# Nanobody variants against an HNH endonuclease

The target is an HNH endonuclease, with this sequence: MNKRKRLDDKLYKITRPKAIERDSIDGYPCCVICGAPATEVHHILPRGRGGTSELTNLACLCRYCHENLAHGVFAKETKRKLEAIIEERTKRYEEN

The starting nanobody, numbered sequentially along its chain, is: QVQLVESGGGLVQAGGSLRLSCAVSGRTSSIFATGWFRQAPGKEREFVAGILGRNGVTYVADSAKGRFTISRDNAKNSVYLQMDSLKPEDTALYYCAALVGPSGPGPFGVEDMSYWGQGTQVTVSS

This is the structural model for those sequences.
Amino acid sequence: MNKRKRLDDKLYKITRPKAIERDSIDGYPCCVICGAPATEVHHILPRGRGGTSELTNLACLCRYCHENLAHGVFAKETKRKLEAIIEERTKRYEEN
Amino acid sequence: QVQLVESGGGLVQAGGSLRLSCAVSGRTSSIFATGWFRQAPGKEREFVAGILGRNGVTYVADSAKGRFTISRDNAKNSVYLQMDSLKPEDTALYYCAALVGPSGPGPFGVEDMSYWGQGTQVTVSS
């Protein structure tokens, strides 16, 4: 296991629960895109493409939005939308 | 049952603007996504812009990016398409459509939409 992956895994252990809390309503994680219950913590830029586990690269998604919007023909637009939404949410989350 | 009624179409000069409205009635709480589609003579119906979920995240087709904006007013049960910088190529019959529940391989596929409006004509003259 290379050093970069080990460092990112340690970061992910810290940031994953923060992403879930940031994206939760009344204690339940909600899909950033559609608002339905979330089932996944999605890397906006995938780790296989150089993405890391900073809080601003993580978004809670439901399975439908992950498979059909974060992947497929809308993937590029979805990435841009998530980046904008998550940067704003993370600012608000860290201020509280 | 969901009913969709489009309005706001008309004739406009190139470079001009129009705002289309889609009044949505019936079981509106079951709607997962609402979209605008268009069909020019001799062409297939195509996606223009859509808005989905409680969060209201929007998507716009490449041909309309930077020129068209979709928005929603939940109090009026209405979805709007603001069309700016119109071109003759935008001439088409514009349809509002709704998807009930998340299903199918994408929320804005023509074949996946649950309900359609009757359409409103937009004609852009040069």
């Amino acid at each position: 296991m290379n050093k970069r992956k080990r460092l990112d895994d340690k970061l992910y252990k810290i940031t994953r629960p923060k992403a879930i809390e940031r994206d939760s309503i009344d204690g339940y994680p909600c899909c950033v895109i559609c608002g339905a219950p979330a089932t996944e913590v999605h890397h906006i830029l995938p780790r296989g493409r150089g993405g890391t586990s900073e809080l601003t690269n993580l978004a809670c998604l439901c399975r439908y939005c992950h498979e059909n919007l974060a992947h497929g023909v809308f993937a590029k637009e979805t990435k841009r939308k998530l980046e904008a939404i998550i940067e704003e949410r993370t600012k608000r989350y860290e201020e509280n | 049952q969901v009913q969709l009624v489009e309005s706001g179409g008309g004739l406009v000069q190139a470079g001009g603007s129009l705002r289309l409205s889609c009044a949505v009635s019936g079981r509106t709480s079951s709607i997962f996504a609402t979209g605008w589609f268009r069909q020019a003579p001799g062409k297939e119906r195509e996606f223009v812009a859509g808005i989905l979920g409680r969060n209201g995240v929007t998507y716009v087709a490449d041909s309309a990016k930077g020129r068209f904006t979709i928005s929603r007013d939940n109090a009026k049960n209405s979805v709007y398409l603001q069309m700016d910088s119109l071109k003759p190529e935008d001439t088409a019959l514009y349809y509002c459509a709704a998807l009930v529940g998340p299903s199918g391989p994408g929320p804005f596929g023509v074949e996946d939409m649950s309900y359609w409006g009757q359409g409103t004509q937009v004609t852009v003259s040069s």

All structures and outcomes here are computed predictions that no measurement has verified.

## 1. G104L and P107V

The complex bearing G104L and P107V, both in CDR3, is predicted to be far looser than with the parent, the best design so far. In the parent, Gly104 grazes target Tyr64 and Asn68, and Pro107 rests against target Leu69. The variant has no reliable pose. Glycine and proline both shape loops, so CDR3 may be distorted, but neither edit can be singled out.

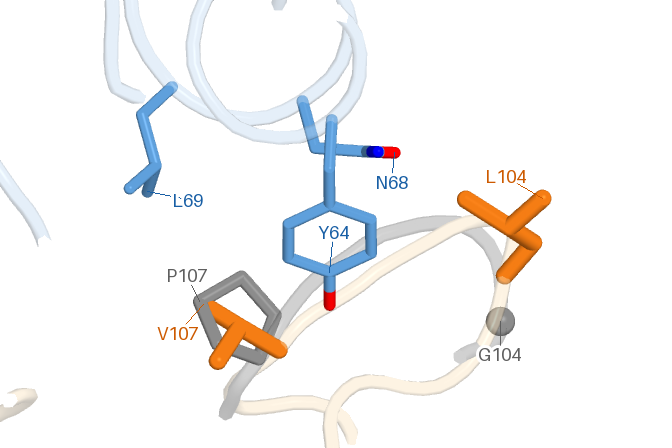
G104L and P107V near target Tyr64, Asn68 and Leu69, with old side chains gray, new ones orange and target residues blue. Each close-up shows one of several predicted models, with close polar atoms joined by dashes; the text follows the consensus of the predictions, so the two can differ.

## 2. G104Q

With G104Q, the binder is predicted to bind less avidly. Like glycine, glutamine only brushes target Tyr64 and Asn68, while binder Leu52 shifts from target Ile33 to Cys34. The side chain adds no firm contact and may cost the loop a conformation that glycine allows.

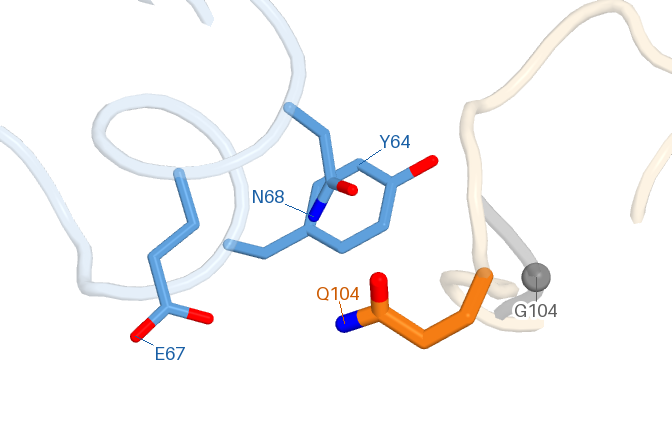
G104Q near target Tyr64, Glu67 and Asn68.

## 3. S103R and S114D

Relative to the parent, S103R and S114D in CDR3 strengthen the predicted association. Arg103 keeps serine's backbone hydrogen bond to target Tyr64, and position 114 has no lasting target contact before or after. Binder Asn55 gains packing on target Ile33, and binder Pro107 on target Tyr64. The loops may settle more snugly, though either edit could be responsible. Both carry forward in the new parent.

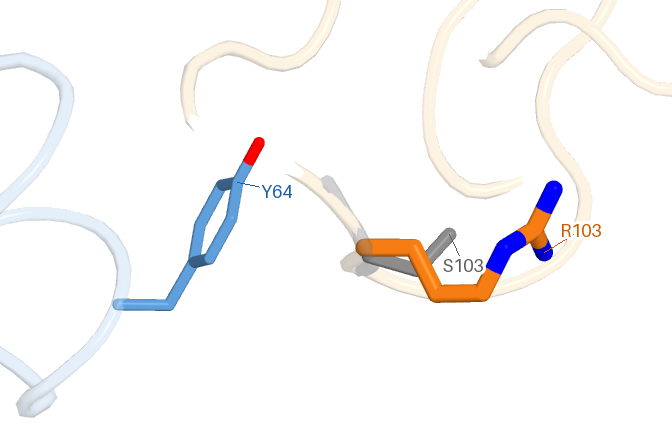
S103R beside target Tyr64.

## 4. G106R

G106R in CDR3 impairs predicted binding. Gly106 makes a backbone hydrogen bond to target Tyr64, whereas arginine only skims that residue. Binder Pro107 also leaves target Tyr64 for Asn68 and Phe74, suggesting that a large side chain here rearranges the loop.

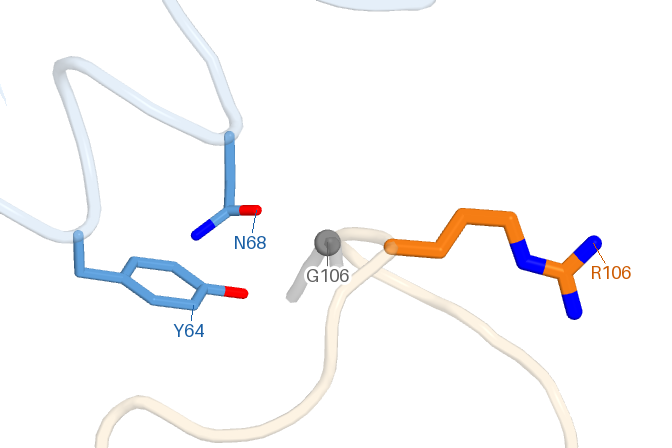
G106R near target Tyr64 and Asn68.

## 5. N55M and Y59S

The modelled complex bearing N55M and Y59S, both in CDR2, is likely much looser than with the parent. Asn55 hydrogen-bonds to the backbone of target Cys31 and Val32 and lies against Ile33 and Cys34. Tyr59 covers target Leu69, Phe74, Glu77 and Thr78, hydrogen-bonding to the last. No dependable pose emerges for the variant. Methionine lacks asparagine's amide and serine lacks tyrosine's ring, so two anchors are probably compromised at once.

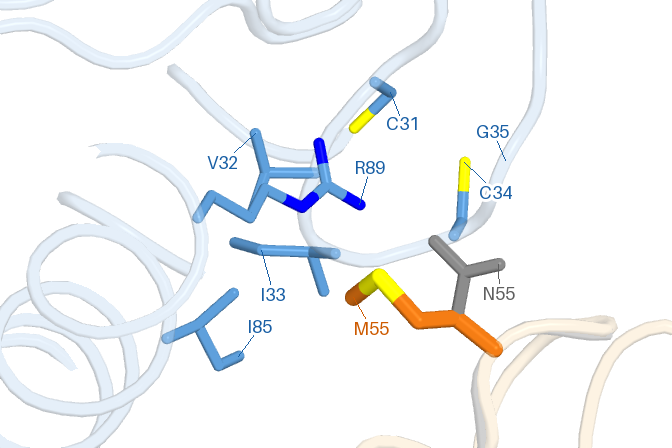
N55M near target Cys31 to Gly35, with the variant laid onto the parent's pose.

## 6. P102L

With P102L in CDR3, the binder is expected to hold the target less firmly. Both proline and leucine pack against target Tyr64, so the contacts do not explain the loss. Proline's rigidity may help hold the loop in shape.

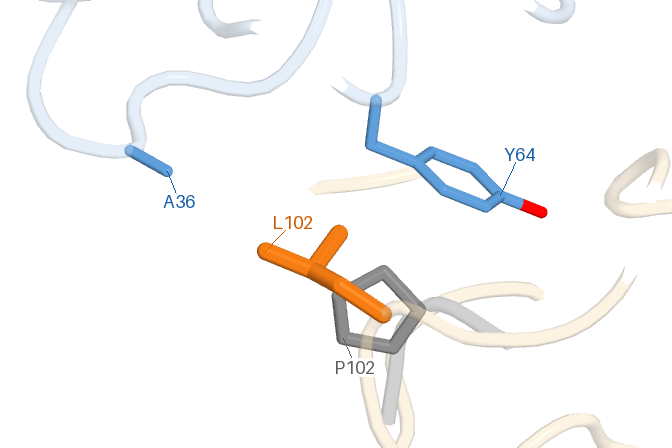
P102L near target Ala36 and Tyr64.

## 7. L52I

Relative to the parent, L52I in CDR2 strengthens the modelled association. Leucine lies against target Ile33, while isoleucine reaches both Cys34 in the same loop and Leu69 on a helix. Binder Asn55 loses its packing on target Ile33. The two side chains are equally large, so branching closer to the backbone probably suits this hydrophobic spot better. The variant becomes the parent.

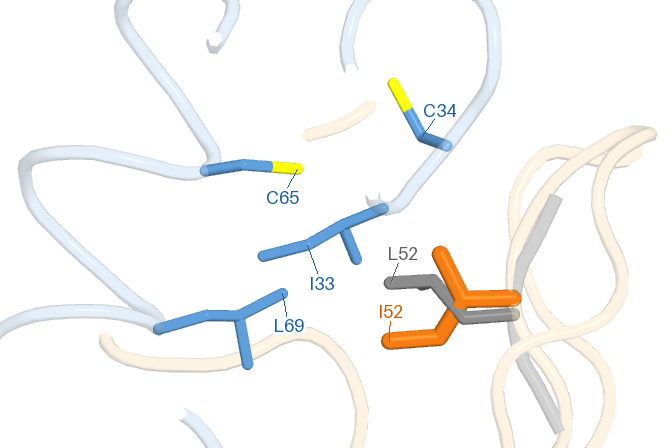
L52I among target Ile33, Cys34, Cys65 and Leu69.

## 8. G106R

G106R, now made alongside Ile52, reduces predicted binding. In this parent Gly106 lightly touches target Tyr64, Asn68 and Phe74, and arginine grazes only Tyr64. Binder Pro107 gains packing on target Phe74, but binder Gly104 loses a backbone hydrogen bond to target Tyr64. In both backgrounds, arginine seems to disturb how the CDR3 backbone meets that tyrosine.

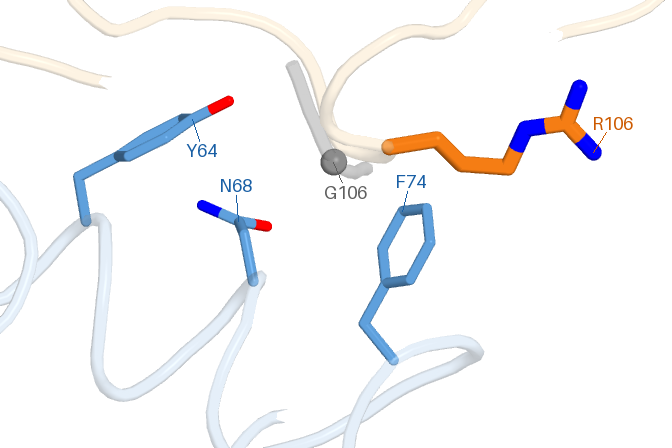
G106R near target Tyr64, Asn68 and Phe74.

## 9. N55W

The complex bearing N55W is predicted to be tighter than with the parent. Asparagine hydrogen-bonds to the backbone of target Cys31 and Val32 and packs on Cys34. Tryptophan keeps the bond to Cys31 and spreads over target Ile25, Val32, Cys34 and Gly35, although binder Arg54 loses contact with Gly35. The indole ring offers both a hydrogen-bond donor and a broad nonpolar face, which plausibly suits a loop with exposed backbone and hydrophobic side chains. Trp55 carries forward.

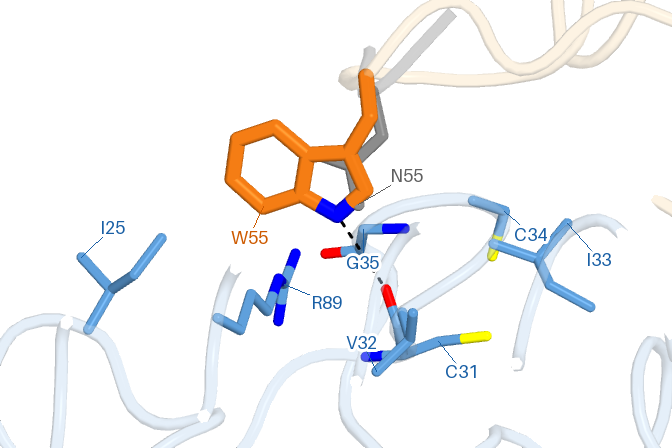
N55W near target Ile25, Cys31 to Gly35, and Arg89.

## 10. R54T

With R54T in CDR2, the binder is predicted to bind less avidly. The backbone-to-backbone hydrogen bond with target Cys34 survives. However, binder Ile52 comes away from target Cys34 and Leu69, and binder Gly104 loses its bond to target Tyr64. The short, branched threonine may shift CDR2 enough to unsettle neighboring contacts.

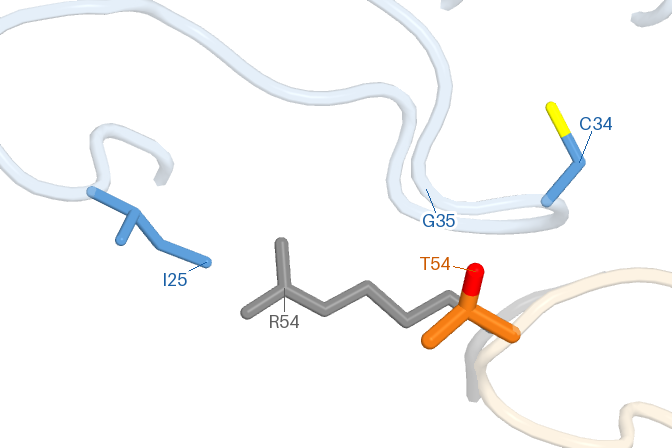
R54T near target Ile25, Cys34 and Gly35.

## 11. R103F

Relative to the parent, R103F greatly weakens the predicted association. Arginine's backbone hydrogen bond to target Tyr64 gives way to a glancing contact. Binder Ile52 also loses target Cys34 and Leu69, and framework Val60 loses its backbone bond to target Glu77. A bulky nonpolar ring here may change how the whole binder sits.

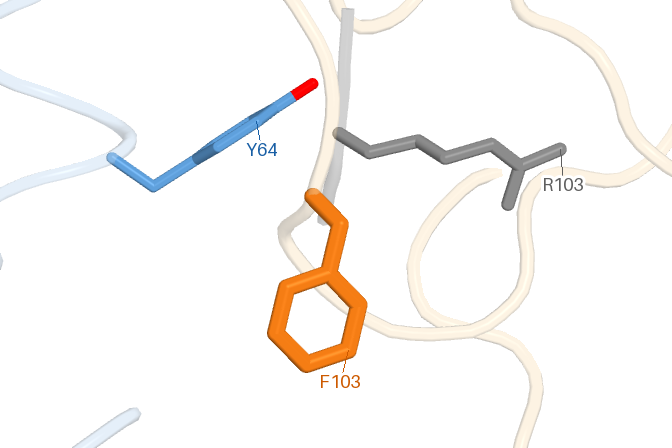
R103F beside target Tyr64.

## 12. W55M and P105Y

W55M in CDR2 and P105Y in CDR3 together sharply impair predicted binding. Methionine touches only target Ile33 and Gly35, giving up tryptophan's broad coverage and its bond to Cys31. Tyr105, like proline, merely brushes target Asn68, and binder Gly104 loses its bond to target Tyr64. Both loops appear affected, so the loss cannot be assigned to one edit.

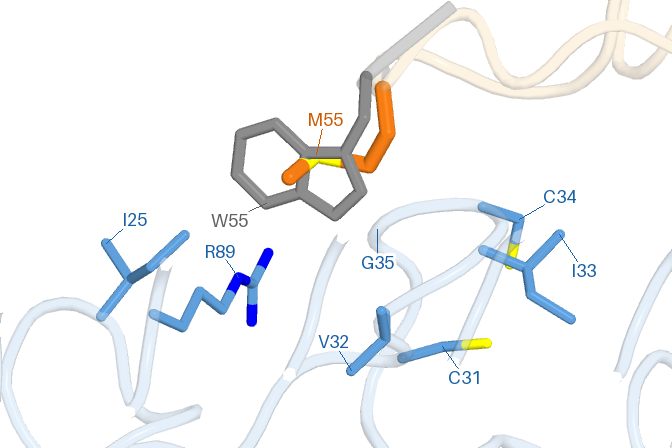
W55M near target Ile25, Cys31 to Gly35, and Arg89.

## 13. F108L

The modelled complex bearing F108L in CDR3 is likely far looser than with the parent. Leucine still meets target Phe74, but it is smaller and cannot pair ring with ring. Binder Ile52 loses target Cys34, and binder Val60 loses its bond to target Glu77. Hydrophobicity alone appears insufficient here.

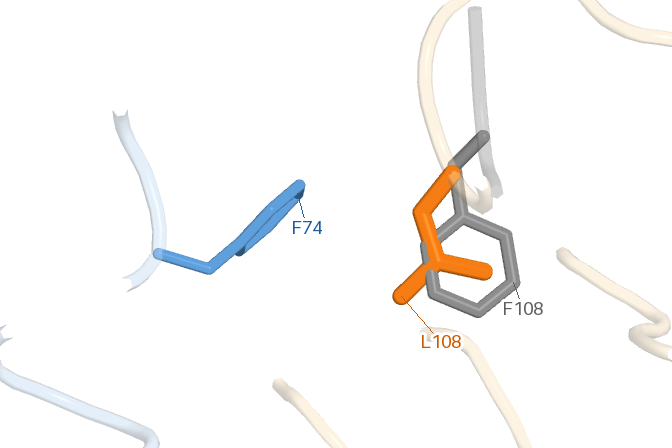
F108L beside target Phe74.

## 14. V57F

With V57F in CDR2, the binder is expected to bind less avidly. Valine packs on target Ile33 alone, while phenylalanine also reaches Val32, Lys81, Leu82 and Ile85. Despite that wider contact, binder Val60 loses its backbone bond to target Glu77. The ring may act as a wedge between the binder and the target's helix.

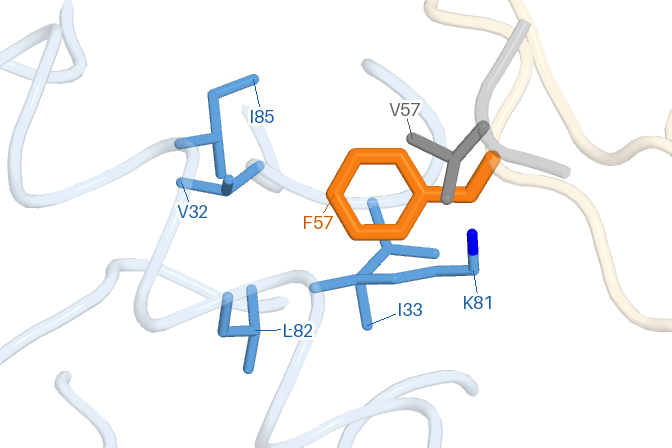
V57F among target Val32, Ile33, Lys81, Leu82 and Ile85.

## 15. G104Y

Relative to the parent, G104Y markedly weakens the modelled association. Glycine's backbone hydrogen bond to target Tyr64 disappears, and the new tyrosine only skims target Tyr64 and Asn68. Every replacement tried here fares worse, which suggests that the loop needs glycine's backbone freedom.

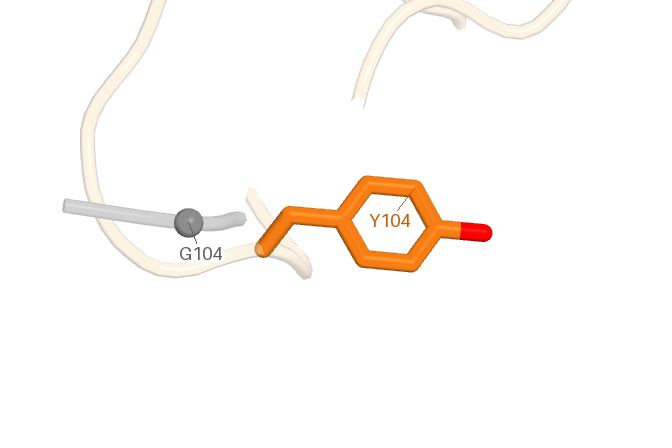
G104Y, with no target residue close enough to be drawn.

## 16. F32G

F32G in CDR1 lowers predicted binding. Phenylalanine bridges target Cys34 and Tyr64, while glycine holds no lasting contact. Binder Arg54 picks up target Gly35, but binder Ile52 loses target Cys34 and Leu69, and binder Gly104 loses its bond to target Tyr64. Removing the ring probably leaves a gap that loosens both neighboring loops.

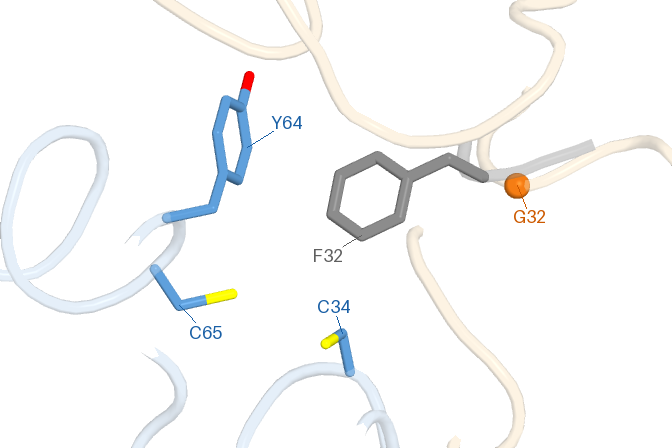
F32G near target Cys34, Tyr64 and Cys65.

## 17. R103K

The complex bearing R103K is predicted to be about as tight as that of the parent, which is retained. Lysine preserves the backbone hydrogen bond to target Tyr64. Both side chains are long, flexible and positively charged, so arginine's guanidinium group itself seems dispensable.

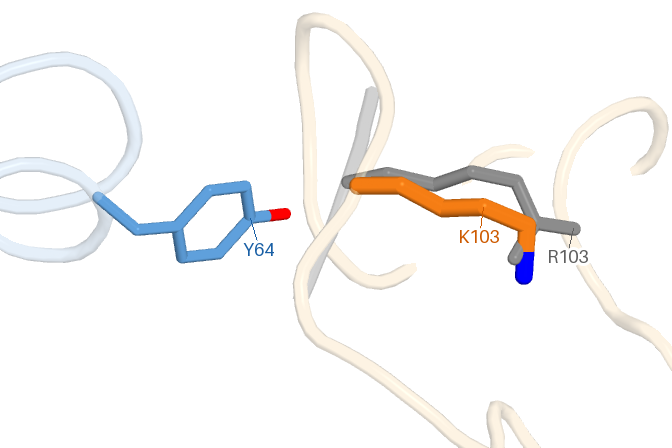
R103K beside target Tyr64.

## The best design and what the target favors

The best design carries L52I, N55W, S103R and S114D, and is predicted to bind far better than the start, with a confidently modelled interface: QVQLVESGGGLVQAGGSLRLSCAVSGRTSSIFATGWFRQAPGKEREFVAGIIGRWGVTYVADSAKGRFTISRDNAKNSVYLQMDSLKPEDTALYYCAALVGPRGPGPFGVEDMDYWGQGTQVTVSS

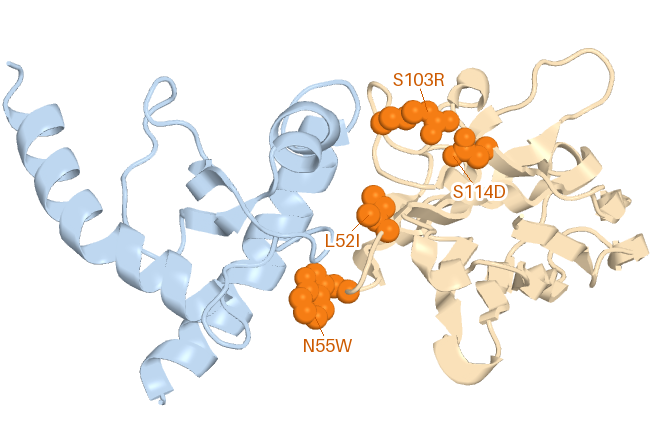
The whole final complex, with the target pale blue, the binder pale orange and the side chains that differ from the start as orange spheres.

At the target's Cys31 to Gly35 loop, the predictions favor hydrophobic packing combined with hydrogen bonds to the backbone. On the binder, that means tryptophan at 55, isoleucine at 52, a compact valine at 57 and arginine over threonine at 54. Binder Phe32 links this patch to target Tyr64.

Against the target's helices, the predictions favor an aromatic ring at binder 108, facing target Phe74. Binder Phe47 also meets Phe74, Tyr59 spans the target from Leu69 to Thr78, and Lys65 forms a salt bridge with target Glu77, though none of these is tested alone.

Around target Tyr64, CDR3 appears to depend on its backbone shape. The predictions favor proline at binder 102, glycine at 104 and 106, and arginine or lysine at 103, although the benefit of Arg103 is never separated from that of Asp114. They disfavor replacing those glycines with bulky residues, putting phenylalanine at 57 or 103, and shrinking the rings at 32 or 108.